A binder at this site has to cover exposed hydrophobic side chains while accommodating the many carboxylates around them. The target, a SUKH superfamily protein from Achromobacter, offers a helix and neighboring loops in which leucine, isoleucine, proline and tyrosine lie close to glutamate and aspartate. Burying the nonpolar surface can pay, but stripping water from an unpartnered charge is costly.

Target sequence: MTSQAQRFLDHLSAHGWTVLRTTPTATPAIAPFEAYGYGAFLATFTELHNADQTRWFLSAADHDGTANSACPWHTLRDISLEAALDDAGRQAVLDFWQQHTPIYMSVAGDYEFLAMERDSGRIVHGIEPEFEDIRVVSPNLGALFEDMIAGRATAAFLA

The starting design is a helical minibinder of 63 residues that meets the target mainly through its first and third helices.

Starting binder sequence: MDERIERLIRFIYRFMEVYGLPPEARDRVAREAEASGDAERLREELRRMLGELARAHLARPRR

All structures here are computer models, and the effects on binding are predicted from them rather than measured. Each mutant is made from and compared with the current lead, initially the starting design.

## Mutant 1: R7G and F11L

In the binder's first helix, R7 touches target A83, hydrogen-bonds to the P129 backbone and pairs with E132, while F11 lies against target I79, S80, A83 and P129. Predicted binding is reduced with R7G and F11L. The complex cannot be modelled reliably, so the new contacts are unknown. Losing arginine's interactions, shrinking the phenylalanine or loosening the helix with glycine could each contribute.

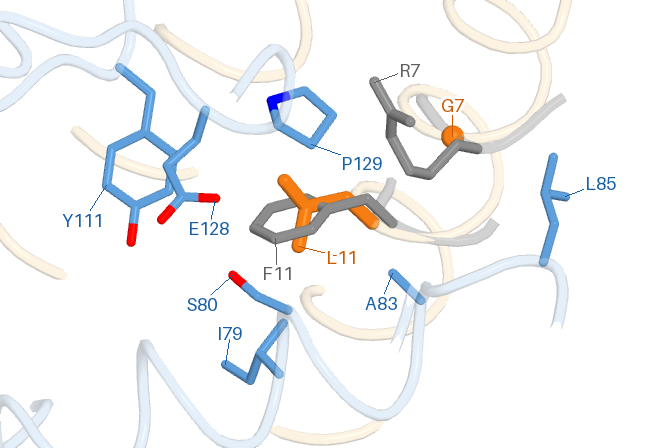
R7G and F11L near target I79, A83 and P129, with old side chains in gray, new ones in orange and target residues in blue. Each close-up shows one of several predicted models, with close polar atoms joined by dashes; the discussion ignores those that don't recur across predictions.

## Mutant 2: R43H

R43, in the binder's third helix, forms salt bridges with target E130 and D133. R43H is predicted to stabilize the complex and becomes the current lead. The histidine rests against E130 and hydrogen-bonds to it. Binder R4 already pairs with both carboxylates, so a compact polar ring may suit this spot better than another long cation.

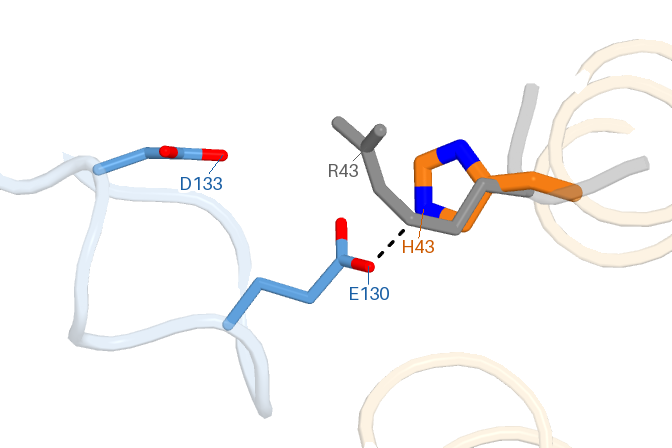
R43H beside target E130 and D133.

## Mutant 3: R10M and R14Q

Binder R10 hydrogen-bonds to the target backbone from E82 to A84 and touches A83 and L85; binder R14 lies along target I79 and pairs with E82. With R10M and R14Q, predicted binding is essentially unchanged, and the lead stays. M10 retains A83, and Q14 retains I79 and E82. The lost polar bonds may bring little net gain, perhaps because water competes for them.

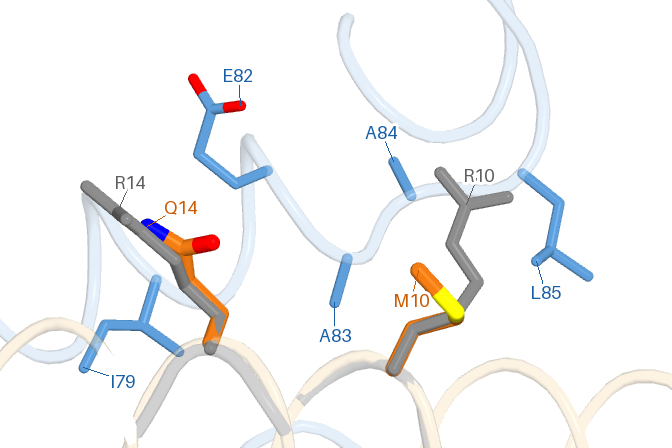
R10M and R14Q with target I79, E82, A83, A84 and L85.

## Mutant 4: R55K

Binder R55 leans against target T54 and V107. R55K leaves predicted binding about the same and is not adopted. Lysine keeps both contacts, suggesting that either long, basic side chain can serve.

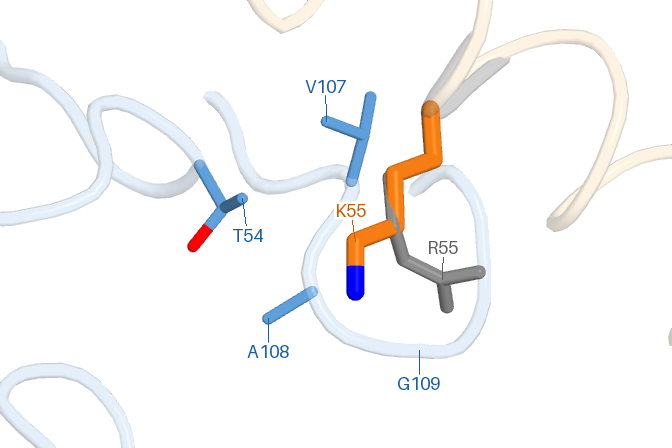
R55K near target T54 and V107.

## Mutant 5: F11V and R62K

Binder F11 covers target I79, S80, A83 and P129, whereas R62 only grazes target Q53. Together, F11V and R62K are computed to be unfavorable. K62 remains marginal, but V11 no longer reaches S80, and binder R14, F15 and V18 lose interactions along the target helix. An underfilled position 11 is the likelier cause, though the mutations are not separated.

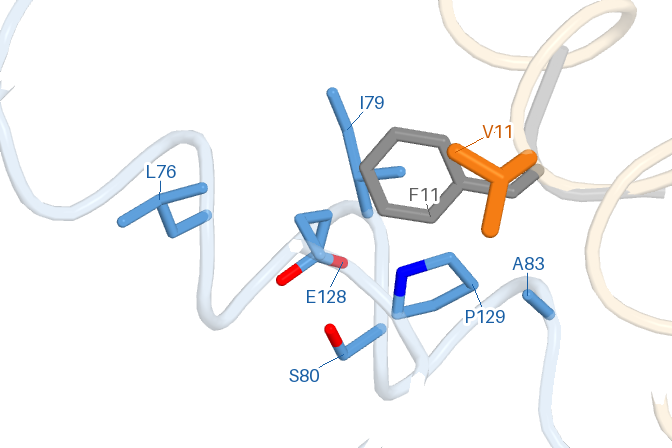
F11V among target I79, S80, A83 and P129.

## Mutant 6: E3R and P61V

At opposite ends of the binder, E3 touches target L85 and P61 skims target Q53 and A70. The mutant carrying E3R and P61V is predicted to bind more tightly, and both mutations join the lead. R3 keeps L85 and adds a salt bridge to target D86, while V61 settles against A70. Either the charge reversal beside an aspartate or the firmer nonpolar contact could account for the gain.

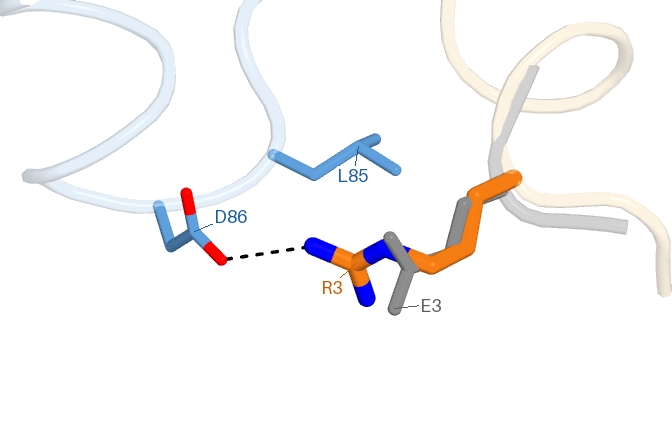
E3R next to target L85 and D86.

## Mutant 7: L8I and F15L

Binder L8 makes glancing contact with target P129 and E130, and F15 spans target L76 and I79. Combining L8I with F15L reduces predicted binding. I8 sits against P129, but L15 reaches only I79, and binder V61 loses target A70. Poorer coverage of the target helix is a plausible cause, as is a β-branched residue within the binder's helix.

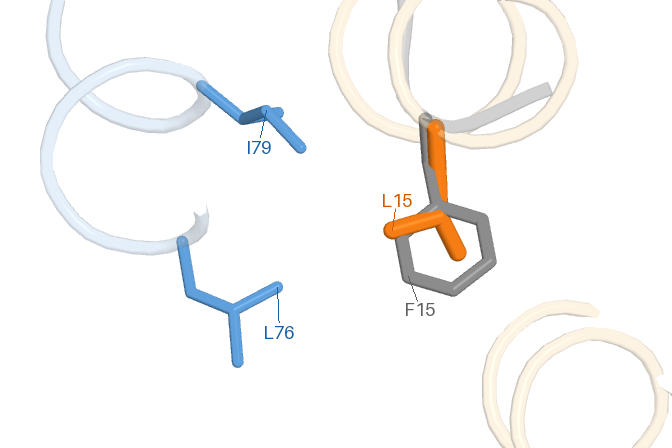
F15L beside target L76 and I79.

## Mutant 8: E6L and R47K

Binder E6 touches target L85; binder R47 lies against target D110 and I127 and forms a salt bridge with D110. Predicted binding is effectively unchanged by E6L and R47K, and neither is kept. L6 still meets L85, and K47 holds both neighbors without the salt bridge, which therefore seems dispensable.

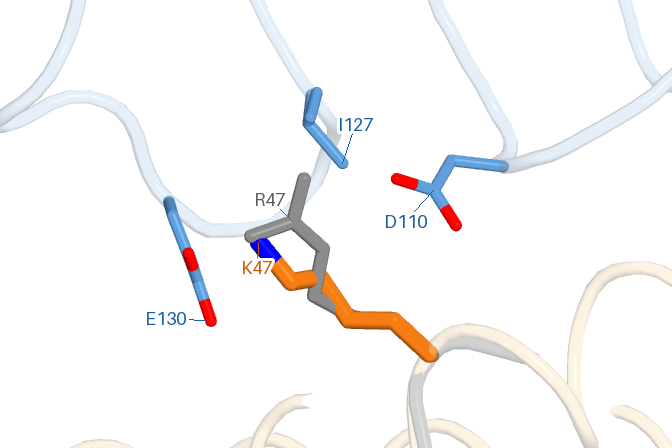
R47K with target D110, I127 and E130.

## Mutant 9: H57K

Binder H57 rests on target A70 and hydrogen-bonds to its backbone. H57K is predicted to destabilize the complex. The lysine only brushes A70 and lacks the hydrogen bond. A compact ring probably fits against this loop better than a long, flexible cation.

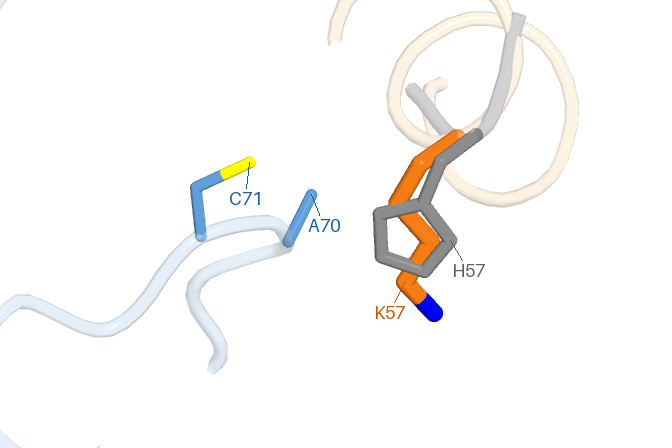
H57K near target A70 and C71.

## Mutant 10: R48A and H57R

Binder R48 is only loosely in touch with target D110, while H57 is bonded to the target A70 backbone. With R48A and H57R, the binder is predicted to bind more weakly. A48 has no lasting target contact, and R57 hardly reaches A70, although binder Y19 now bonds to that backbone. The resemblance to H57K points to position 57, without excluding a cost from R48A.

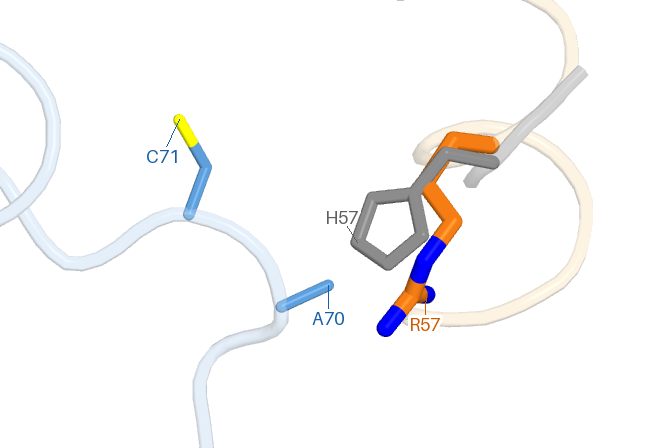
H57R near target A70 and C71.

## Mutant 11: E6L

E6L is now made alone, replacing the binder glutamate that touches target L85. Predicted binding is unchanged, and the lead keeps E6. Leucine makes the same contact, so extra hydrophobicity apparently earns little at this edge.

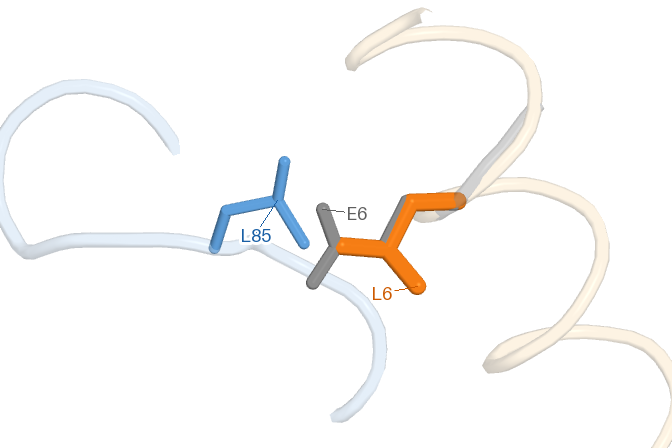
E6L beside target L85.

## Mutant 12: L8K and R62A

Both binder residues are lightly engaged, L8 with target P129 and E130, and R62 with target Q53. L8K with R62A is computed to be strongly unfavorable. A62 stays peripheral. K8 forms a salt bridge with E130, but binder R7 and H43 no longer nestle against that glutamate, and binder R47 loses target I127. Lysine may crowd this region or disturb the binder's own packing; either way, a new ion pair is no assurance of a gain.

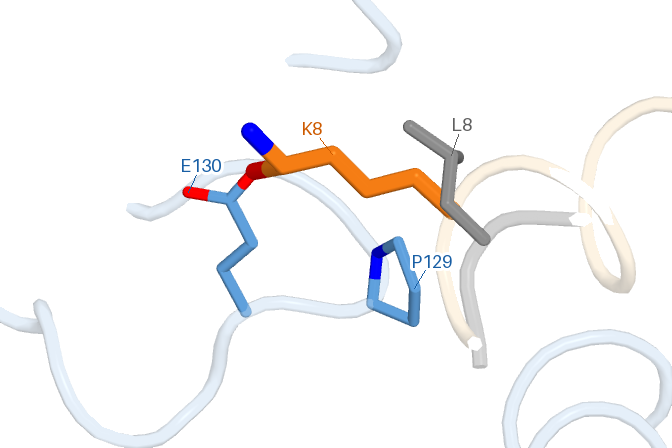
L8K beside target P129 and E130.

## Mutant 13: F11L and R55I

Binder F11 occupies the target's I79, S80, A83 and P129 patch. Binder R55 touches target T54, V107 and A108 and, in the current lead, hydrogen-bonds to the backbone from V107 to G109. Predicted binding is greatly reduced by F11L and R55I. L11 gains target E128 but loses S80, while I55 cannot make those hydrogen bonds and scarcely meets the loop. Both helices probably lose some grip, in unknown proportions.

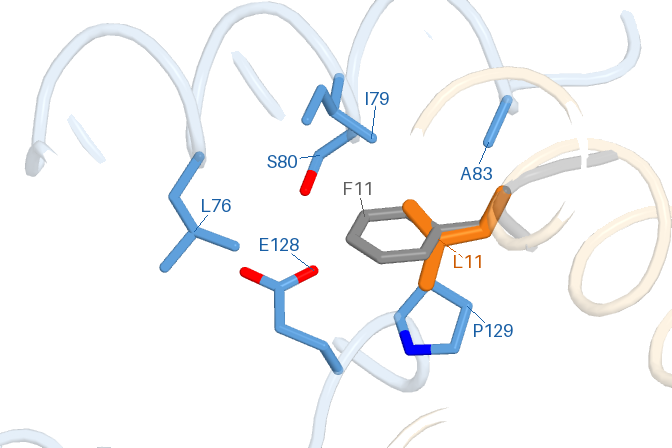
F11L among target I79, S80, A83, E128 and P129.

## Mutant 14: F11Y and L58V

The F11 ring again starts against target I79, S80, A83 and P129, and binder L58 touches target C71. F11Y with L58V improves predicted binding, making this the current lead. Y11 preserves the ring's contacts, adds target Y111 and E128, and hydrogen-bonds to E128 and the L76 backbone. V58 meets target V107 instead of C71, and binder F15 trades target L76 for Y111. A hydroxyl that finds polar partners beside a hydrophobic patch is an attractive explanation, but L58V may share the credit.

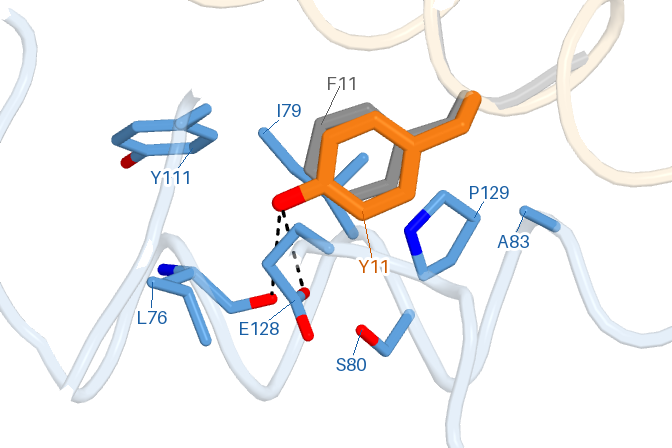
F11Y with target L76, I79, S80, A83, Y111, E128 and P129.

## Mutant 15: A54L

The methyl group of binder A54 sits against target V107 and Y111. A54L is predicted to destabilize the complex. Leucine touches the same residues, while binder Y11 loses its hydrogen bond to target E128 and binder R4 its salt bridges to E130 and D133. The added bulk probably shifts the binder out of its fit.

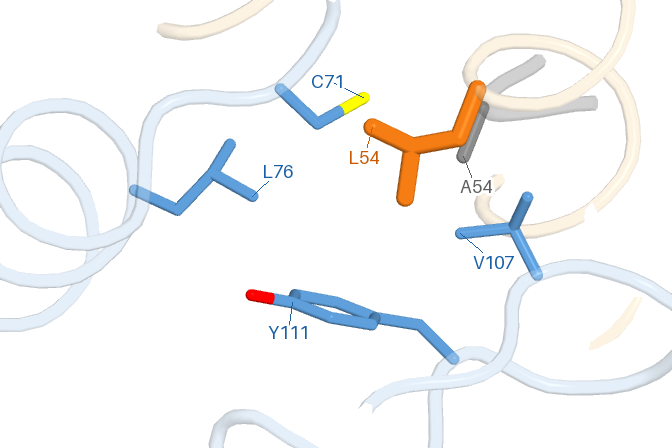
A54L against target V107 and Y111.

## Mutant 16: Y19F and H57R

Binder Y19 touches target T75, and H57 hydrogen-bonds to the target A70 backbone. The combination of Y19F and H57R is computed to be unfavorable. F19 moves to target P72 and L76, and binder Y11 loses its bond to the L76 backbone. R57 keeps the A70 hydrogen bond here, so losing that bond cannot explain every setback involving position 57. Histidine's shape may matter, and Y19F may carry its own cost.

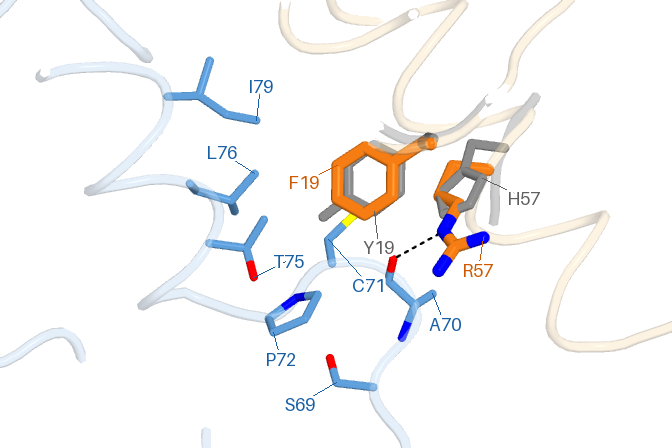
Y19F and H57R near target A70, P72, T75 and L76.

## Mutant 17: R47Q

In the current lead, binder R47 lies against target D110 and I127 and pairs with D133. R47Q makes no appreciable difference to predicted binding and is not carried forward. Glutamine keeps only I127, suggesting that positive charge is optional here.

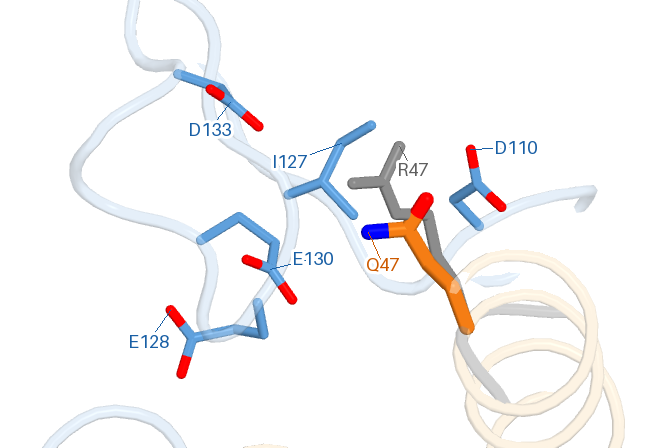
R47Q with target D110, I127 and D133.

## Mutant 18: R47Y and L50S

Binder R47 contacts target D110, I127 and D133, while L50 rests on target Y111. R47Y with L50S is predicted to bind more weakly. Y47 hydrogen-bonds to target E130 and the E128 backbone, and S50 to Y111, but binder Y11 loses its hydrogen bonds to target L76 and E128. The new polar bonds may not repay that loss and the removal of leucine's nonpolar bulk.

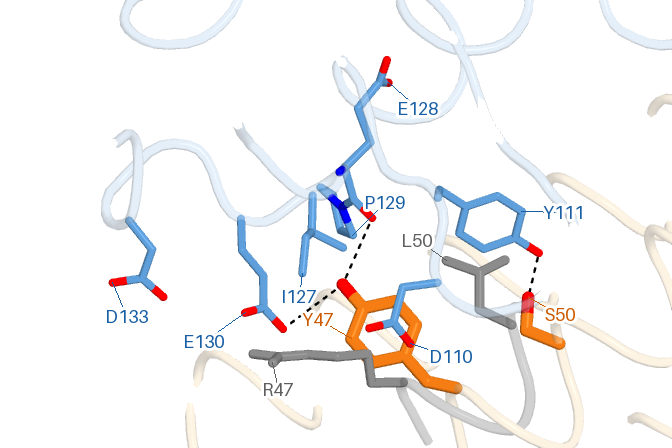
R47Y and L50S with target Y111, I127, E128 and E130.

## What this target wants from a binder

The best design is mutant 14, which carries E3R, F11Y, R43H, L58V and P61V. Its interface is modelled with confidence, and its predicted binding is greatly improved over the start.

Final binder sequence: MDRRIERLIRYIYRFMEVYGLPPEARDRVAREAEASGDAERLHEELRRMLGELARAHVARVRR

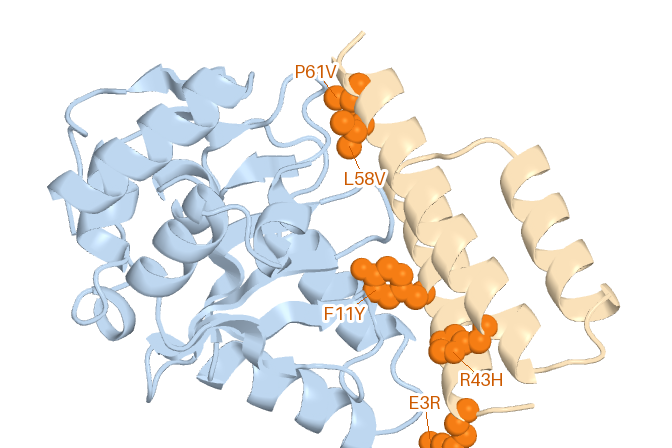
The final complex, with the target in pale blue, the binder in pale orange and side chains that differ from the start as orange spheres.

The predictions favor an aromatic center on the binder's first helix. Y11 fills the space between target I79, A83 and P129 while bonding to L76 and E128, and F15 extends the coverage. Every mutant with a smaller aliphatic residue at either position fares worse, though each carries a second mutation.

On the binder's third helix, the models favor a small residue at 54 and histidine at 43 and 57. They are also consistent with leucine at 50 against target Y111, arginine or lysine at 55, and valines at 58 and 61.

Binder R3, R4 and R7 match the acidic rim formed by target D86, E130, E132 and D133, but charge is not rewarded everywhere. Binder positions 6, 10, 14 and 47 accept some uncharged replacements with little predicted effect. The predictions argue against extra bulk at 54, long cations at 57 and, less directly, lysine at 8 or isoleucine at 55. Above all, they discourage adding contacts at the expense of the fit around position 11.